The target is a DUF7770 domain-containing protein from Aspergillus, possibly a single domain of it.

Target sequence: MNYQRPPFEPLQFVPARDRETMLDLPIRGVDVVAHDPLENGGNHWCFYLNVTDTTSVQLDMTPSYNIPGVTNPNGSKGFLIISYLEHAVPISTTVQKVVRMDARPGCRARDFLNLILSQKRHQYEFNFAGEGCRFWTTQQIDLFERSGLLSDPSQVEAARDAILTKWPSGVGYPLVVGTYYP

Starting minibinder sequence: MKTIDELFEEVMKEANPIQRKMLKELKKLYKKYKYDPSLAWRSVIKKFKNKKEVTPETISQVQYYFIKVLQQL

In silico complex, binder last:
Amino acid sequence: MNYQRPPFEPLQFVPARDRETMLDLPIRGVDVVAHDPLENGGNHWCFYLNVTDTTSVQLDMTPSYNIPGVTNPNGSKGFLIISYLEHAVPISTTVQKVVRMDARPGCRARDFLNLILSQKRHQYEFNFAGEGCRFWTTQQIDLFERSGLLSDPSQVEAARDAILTKWPSGVGYPLVVGTYYP
Amino acid sequence: MKTIDELFEEVMKEANPIQRKMLKELKKLYKKYKYDPSLAWRSVIKKFKNKKEVTPETISQVQYYFIKVLQQL
């Protein structure tokens, strides 16, 4: 049975009805988190914007695997999935590395997300193997720091260094570059 | 308003056997990880990526079903 997929939409809020409430949440820190590596790849990295000890807003750029890229048809478009979570960074055996970066006092989730969206950074392509999340994550860390949203440069540098490393092995791994599309 | 179980059941009705198996595991892990979509998805992919019957199309279709569930929460 063939079934129609809806038109591709790169930006997804989870739940969608909580978008406005989520954007108003105060953010005290940003954890950048490595999950277990996939075969042949480095870790998958995503952001947890910490609201309280038990709540966060997750930003996850993940490949679609089969929706072809605009600039690289052998690659795939990504989804930026933004989720309100009733936990901070999870205690799980699949979490391999956490790097905390303190946020500027007074930041809200919208301050981070508006930077990403206004520059169309949610419109992103992975390579044919589904790699590119570490480049995307590093690019947004640089944007957040340049925009004054991260208060401690040594934490930012630690995050950059951690993303260039496979976890838990400790082996260096250069960024696999993805691309943004118009 | 539909529950998470009902939403997954709806997409599983359209899924083939391997997709349904992945969706059942995905629902289980989604609940286990306190509704963290990234952890649930990465864990399902890790579990199934090397199975013979799992192709990129299989993965993409399961992801589409998961996103459809997530959009309706």

All structures and binding outcomes described here are computed predictions rather than measurements.

Design 1 introduces K46S into the starting binder, which is the initial baseline. Binder K46, in helix 3, lies against target D36 and forms a salt bridge with it. The prediction flags a possible affinity loss. S46 keeps no stable contact, probably because serine has neither the reach nor the charge to pair with the aspartate. Here and below, replacements are carried forward only when they improve on the baseline.

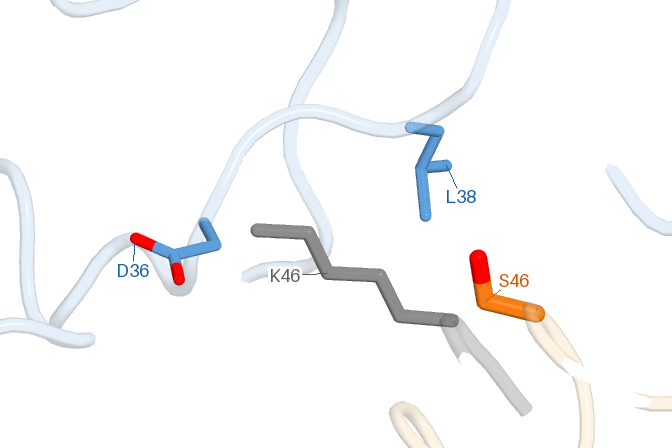
Close-up of K46S with target D36 and L38, showing the old side chain in gray, the new one in orange and target residues in blue. In every panel, a dashed line is a polar contact in that particular model; only those that persist from model to model count as bonds in the text.

Design 2 carries Y33Q+L39S+I67A. Binder Y33 (helix 2) grazes target H87, S92 and T94; L39 (helix 3) rests on target H35 and P90; and I67 (helix 4) meets target Q12 and F79. This binder is predicted to stick less well than the baseline. Q33 settles against target S92, but S39 and A67 only skim the surface. Lost hydrophobic packing is a plausible cause, although no replacement is isolated.

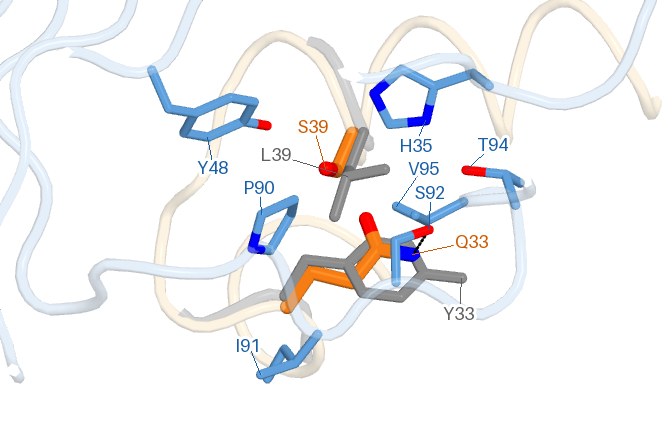
Close-up of L39S and Y33Q with target H35, Y48, P90, S92 and T94.

Design 3 carries Q19E+Q63W+Y65R. Binder Q63, in helix 4, hydrogen-bonds to the backbone of target P63 and contacts target F79, while binder Q19 and Y65 have no stable partners. The predicted affinity trails the baseline by a wide margin. W63 lies against target T62, F79 and I81 without the backbone bond, and binder I67 loses target F79. R65 reaches target Y3, and E19 stays unengaged. The bulky indole may crowd a site suited to a slender polar group, but the other replacements could contribute.

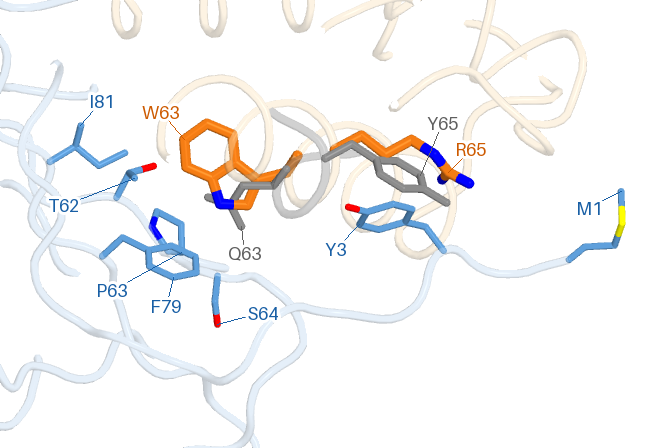
Close-up of Q63W and Y65R with target Y3, T62, P63, F79 and I81.

Design 4 tests I45Y. Binder I45, in helix 3, sits against target L38. Modelled target engagement is reduced relative to the baseline. Y45 retains that contact and adds target Y65, while binder K49 gains a salt bridge to target E39. These gains leave the decline unexplained.

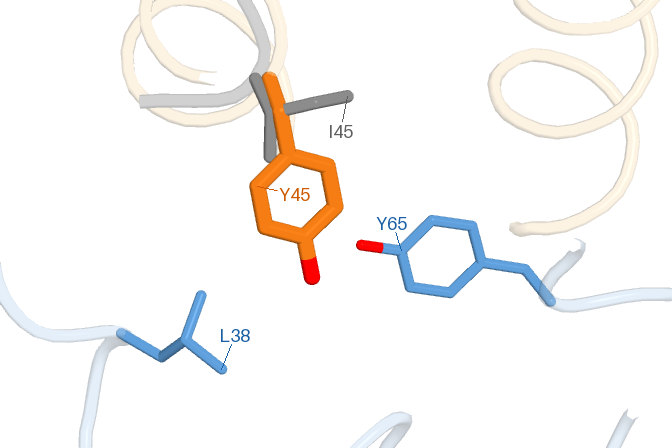
Close-up of I45Y with target L38 and Y65.

Design 5 tests R42H. Binder R42, in helix 3, lies across target H35, L38 and H44. The model expects essentially unaltered binding. H42 keeps both target histidines and exchanges target L38 for T94, suggesting that an imidazole can stand in for the long, charged arginine.

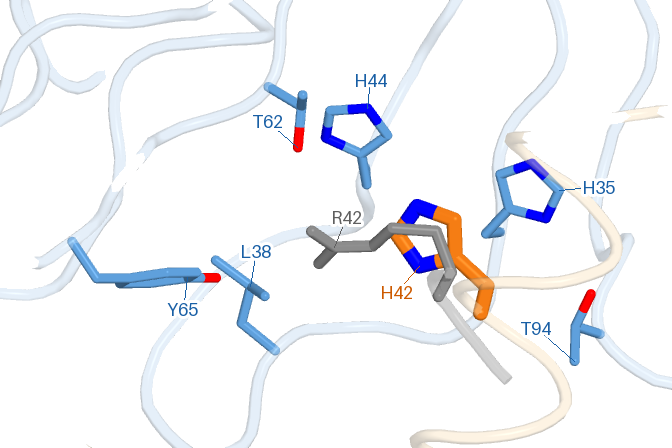
Close-up of R42H with target H35, L38, H44 and T94.

Design 6 tests Q71K. Binder Q71, at the end of helix 4, contacts and hydrogen-bonds to target Q12. The prediction flags a possible affinity gain, and this design becomes the baseline. K71 preserves the bond, leans on target A16 and forms a backbone-to-backbone hydrogen bond with it. Elsewhere, binder N50 gains a bond to target E39. Lysine may help seat the helix end, although the new bond to A16 does not directly involve its side chain.

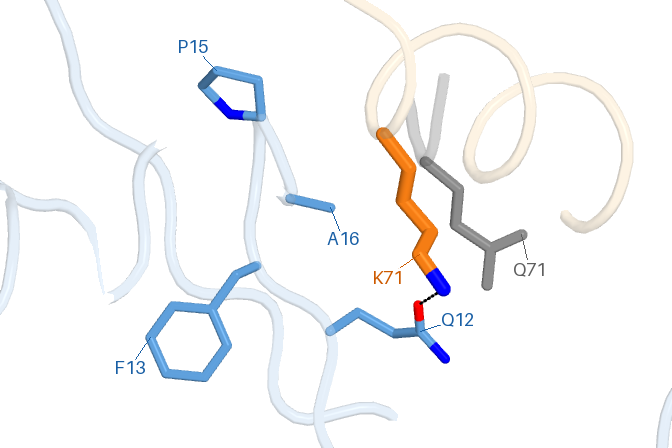
Close-up of Q71K with target Q12, F13, P15 and A16.

Design 7 carries R42S+K46H+L73W. Binder R42 now contacts target H44, K46 pairs with target D36, and the terminal L73 bonds through its backbone to target R17. This binder is expected to hold the target less well than the baseline. The pose shifts, with S42 touching target H35 and bonding to target T94 while leaving target H44. H46 offers target D36 a hydrogen bond in place of the salt bridge, and W73 keeps the backbone bond. Losing the charge pair may matter, as in design 1, though it is not isolated here.

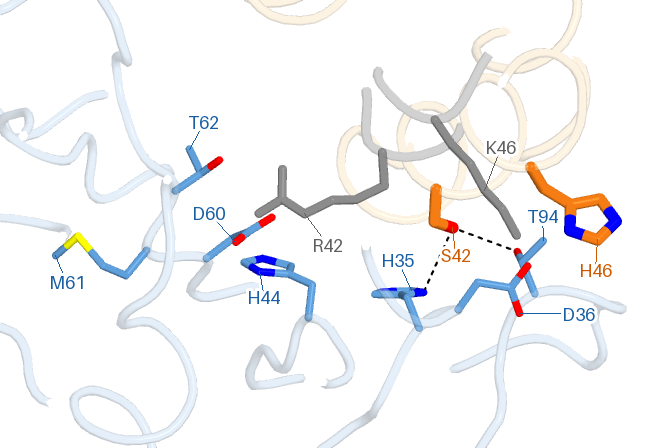
Close-up of R42S and K46H with target H35, D36, H44 and T94.

Design 8 tests Y65R alone. Binder Y65, in helix 4, only brushes target Y3. The predicted affinity roughly equals that of the baseline. R65 rests against target Y3, apparently a peripheral contact of little value. This tolerance makes Q63W or Q19E the likelier source of the loss in design 3.

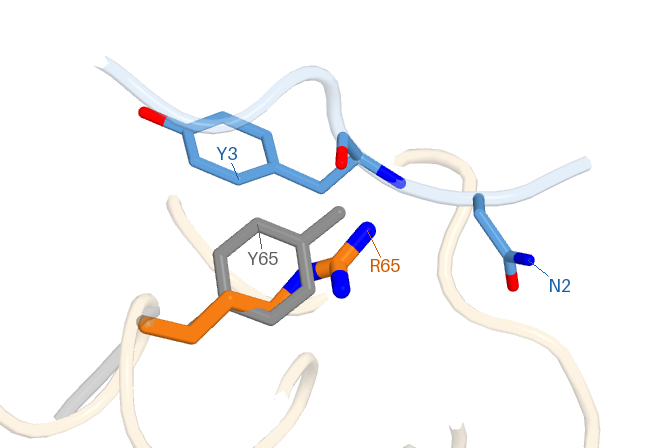
Close-up of Y65R with target N2 and Y3.

Design 9 carries Y33L+K34N+D36S. Binder Y33 and the adjacent loop residue K34 make only glancing contacts, whereas binder D36, in the same loop, hydrogen-bonds to target Y48, Q58 and H87. Modelled engagement is comparable to the baseline. In a shifted pose, L33 meets target T94, S36 bonds to target D60, and N34 bonds to target Y48 and, through a backbone interaction, Q58. The asparagine appears to inherit part of the aspartate's role, which may offset its removal.

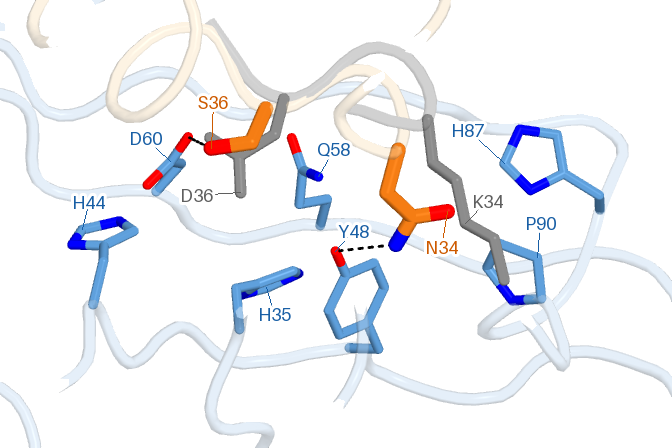
Close-up of K34N and D36S with target Y48, Q58, D60 and H87, the old binder laid onto the new pose.

Design 10 carries P56F+E57A+L70F, all in helix 4. Binder P56 grazes target Y65 and N66, E57 hydrogen-bonds to target N66, and L70 contacts target V14. Given these replacements, the model expects little change in binding. F56 lies on target Y65 and A129, and F70 spans target V14 and I81. A57 cannot keep the bond to N66, and binder K71 loses its bonds to target Q12 and A16. Added aromatic packing may balance the polar losses.

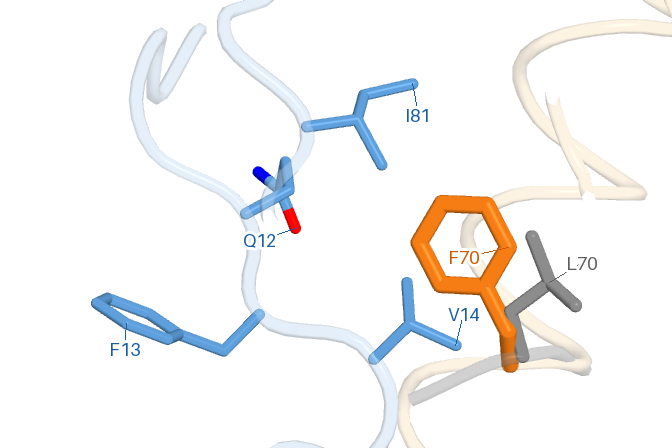
Close-up of L70F with target Q12, F13, V14 and I81.

Design 11 carries R42S+I67V+K71A. Binder R42 contacts target H44, I67 nestles among target Q12, F79 and I81, and K71 engages target Q12 and A16. A possible affinity loss is flagged. The pose shifts, and S42 again leaves target H44 for H35 and T94. V67 retains only target F79, and A71 scarcely reaches target Q12. The shorter side chains probably leave the interface underfilled, but their individual effects cannot be separated.

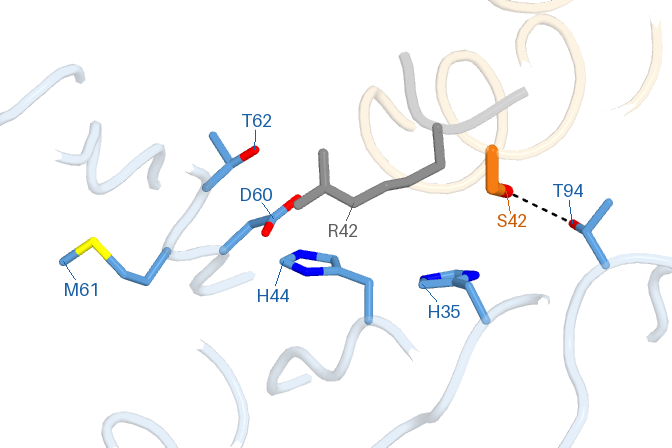
Close-up of R42S with target H35, H44 and T94.

Design 12 carries R42H+P56N+E57K. Binder R42 contacts target H44, P56 skims target Y65 and N66, and E57 bonds to target N66. This binder is predicted to stick better than the baseline and replaces it. H42 lies against target H35 and H44 and hydrogen-bonds to target H44 and T62. N56 rests on target Y65 and bonds to its backbone, which proline, lacking a donor, cannot do. K57 only brushes target N66. The new hydrogen bonds may explain the gain, but R42H alone made little difference in design 5, so credit belongs to the combination.

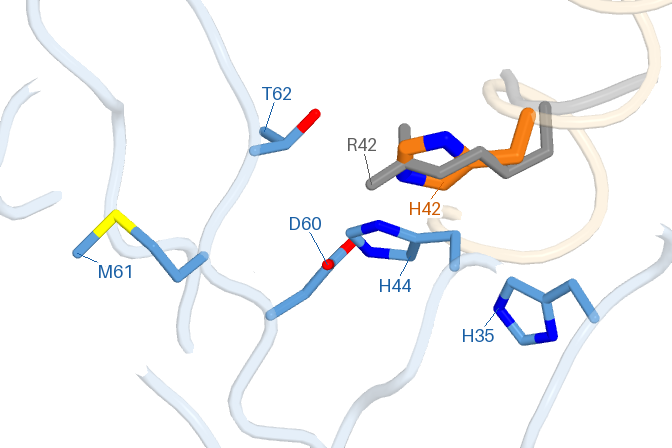
Close-up of R42H with target H35, H44 and T62.

Design 13 tests D36Y. Binder D36 hydrogen-bonds to target Y48 and Q58 and lies against target Y48 and H87. The predicted affinity falls far below the baseline. The pose shifts as Y36 moves against target H35, H44, C46 and D60, bonding to H44. Binder P37 loses target S83 and L85, and binder S38 loses its bond to target H35. Since serine was tolerated with accompanying loop changes, the ring's bulk is a likelier problem than the missing charge.

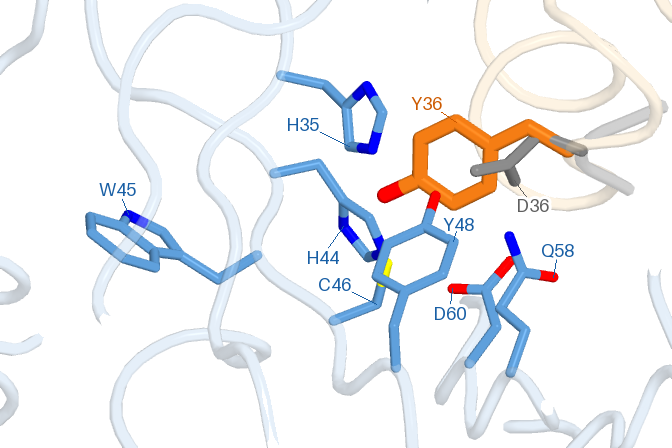
Close-up of D36Y with target H35, H44, C46, Y48, Q58 and D60, the old binder laid onto the new pose.

Design 14 carries I59E+S60T+Y64F in helix 4. Binder I59 rests on target Y65, S60 bonds to the backbone of target S64 and touches target N66, and Y64 lies on target R5 and P6. Modelled engagement is lower than for the baseline. In a shifted pose, E59 and F64 have no lasting contacts, while T60 touches target Y65 and N66 without the backbone bond. A carboxylate is plausibly a poor substitute for isoleucine against an aromatic ring, though any of these replacements could contribute.

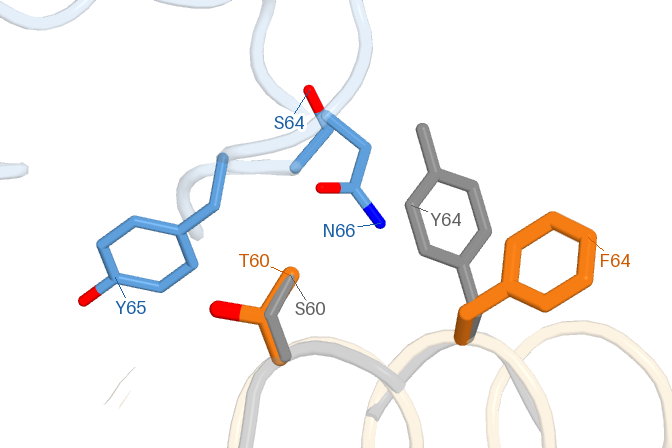
Close-up of S60T and Y64F with target S64, Y65 and N66, the old binder laid onto the new pose.

Design 15 carries Y64V+Y65R+L73M. Binder Y64 contacts target R5 and P6, binder Y65 contacts target Y3, and L73 touches target P15 while its backbone bonds to target R17. The model expects binding to stay about the same. V64 and R65 both disengage, and M73 keeps only the backbone bond. The target's N-terminal segment thus seems dispensable, which points toward I59E or S60T in design 14.

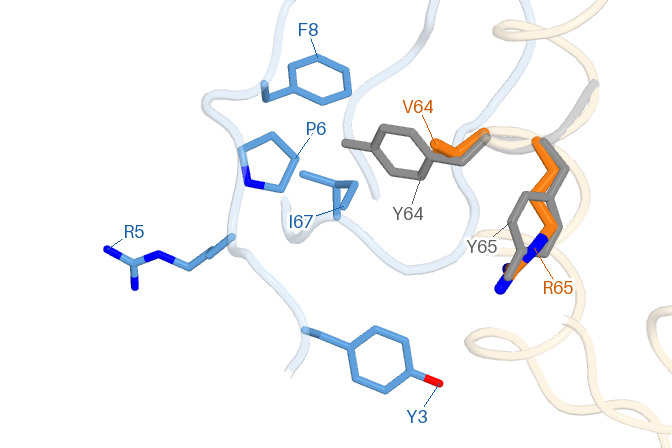
Close-up of Y64V and Y65R with target Y3, R5 and P6.

Design 16 carries E14V+P37H+H42V. Binder E14 (helix 1) grazes target M1 and Y3, P37 (helix 3) sits on target S83 and L85, and H42 engages target H35, H44 and T62. The prediction flags a possible drop in affinity. V14 makes no stable contact, and H37 bonds to target Q58 and S83 and touches target I81. V42 still meets both target histidines but cannot hydrogen-bond through its side chain. That deficit, or losing a proline that shapes the helix start, may be responsible.

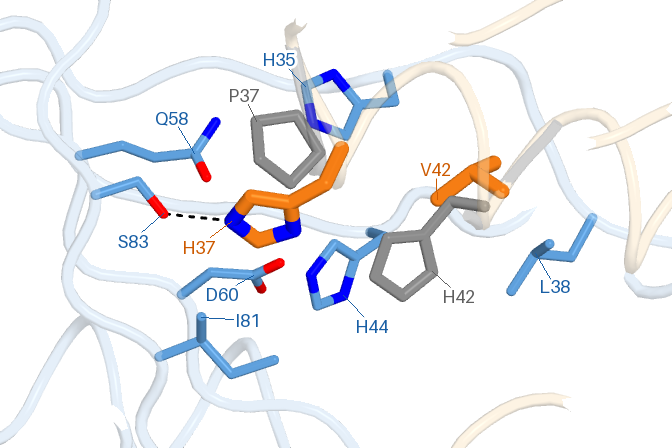
Close-up of H42V and P37H with target H35, H44, Q58, I81 and S83.

Design 17 carries L39V+L70V+K71V. Binder L39 contacts target H35, P90 and V95, L70 contacts target V14, and K71 engages target Q12 and A16. This binder is predicted to stick about as well as the baseline. V39 makes only faint contacts, V70 retains target V14, and V71 loses target Q12 but keeps the backbone bond to target A16. Neither the full leucine packing nor the lysine's amine appears essential in this setting.

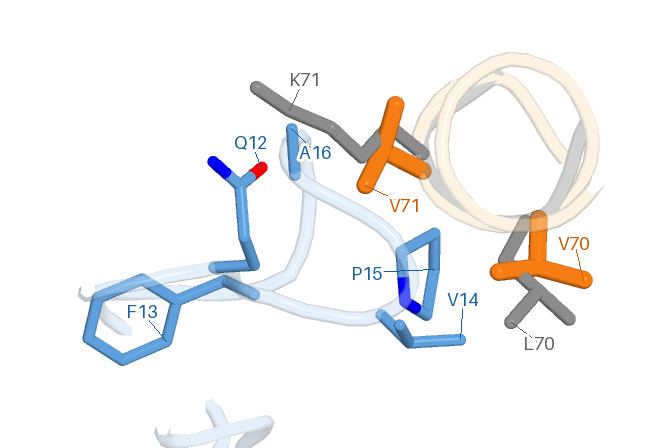
Close-up of K71V and L70V with target Q12, V14 and A16.

Design 18 carries Y33W+Y35F+S43R. Binder Y33 rests on target T94, the loop residue Y35 brushes target L85 and H87, and S43 (helix 3) skims target T94. The predicted affinity approximately matches the baseline. W33 keeps target T94, and F35 remains marginal. R43 forms a salt bridge with target D36, perhaps adding little because binder K46 already pairs with that carboxylate.

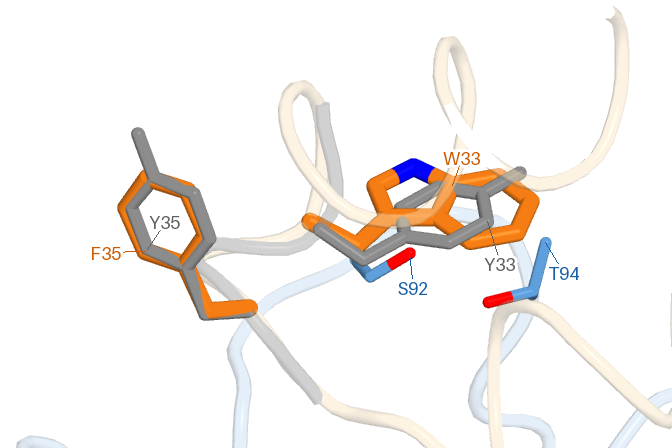
Close-up of Y33W and Y35F with target S92 and T94.

The best design overall is design 12, which carries R42H+P56N+E57K+Q71K relative to the start. It is predicted to bind better than the starting binder, and its interface is modelled with confidence.

Final sequence: MKTIDELFEEVMKEANPIQRKMLKELKKLYKKYKYDPSLAWHSVIKKFKNKKEVTNKTISQVQYYFIKVLKQL

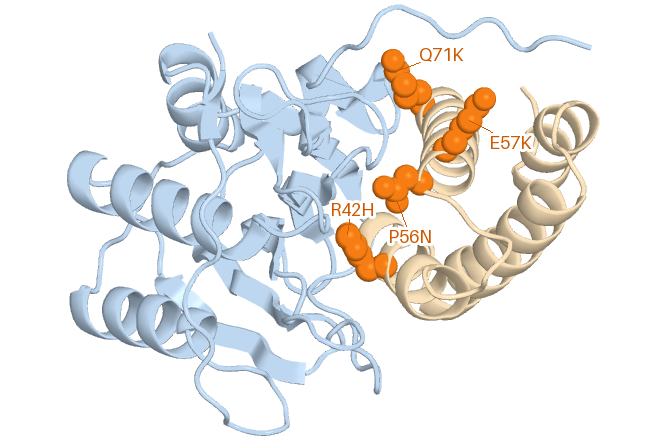
The whole final complex, with the target in pale blue, the binder in pale orange and side chains that differ from the start as orange spheres.

Around helix 3, the predictions favor a small polar residue at binder position 36, facing target Y48 and Q58, and a long cationic side chain at 46 to pair with target D36. They favor isoleucine over tyrosine at 45, beside target L38. The best design also keeps binder P37 against target S83 and L85 and binder S38 bonded to target H35 and D60. Binder position 42 appears to need a polar side chain that reaches target H44, as histidine and arginine do.

Along helix 4, the predictions favor lysine over glutamine at binder position 71, near target Q12 and A16, although valine is tolerated in combination. Evidence from grouped replacements supports N56 with H42 and K57, a hydrophobic residue at 59 against target Y65, serine at 60 and glutamine at 63 to bond to the target backbone, and isoleucine at 67 against target F79 and I81. Binder positions 33, 64, 65, 70 and 73 appear permissive.

The predictions most clearly disfavor tyrosine at binder position 36 and serine at 46. With less certainty, they argue against tryptophan at 63 and shorter side chains at 42 or 67. Extra contacts alone do not reliably raise predicted affinity, particularly when a bulky ring displaces existing hydrogen bonds.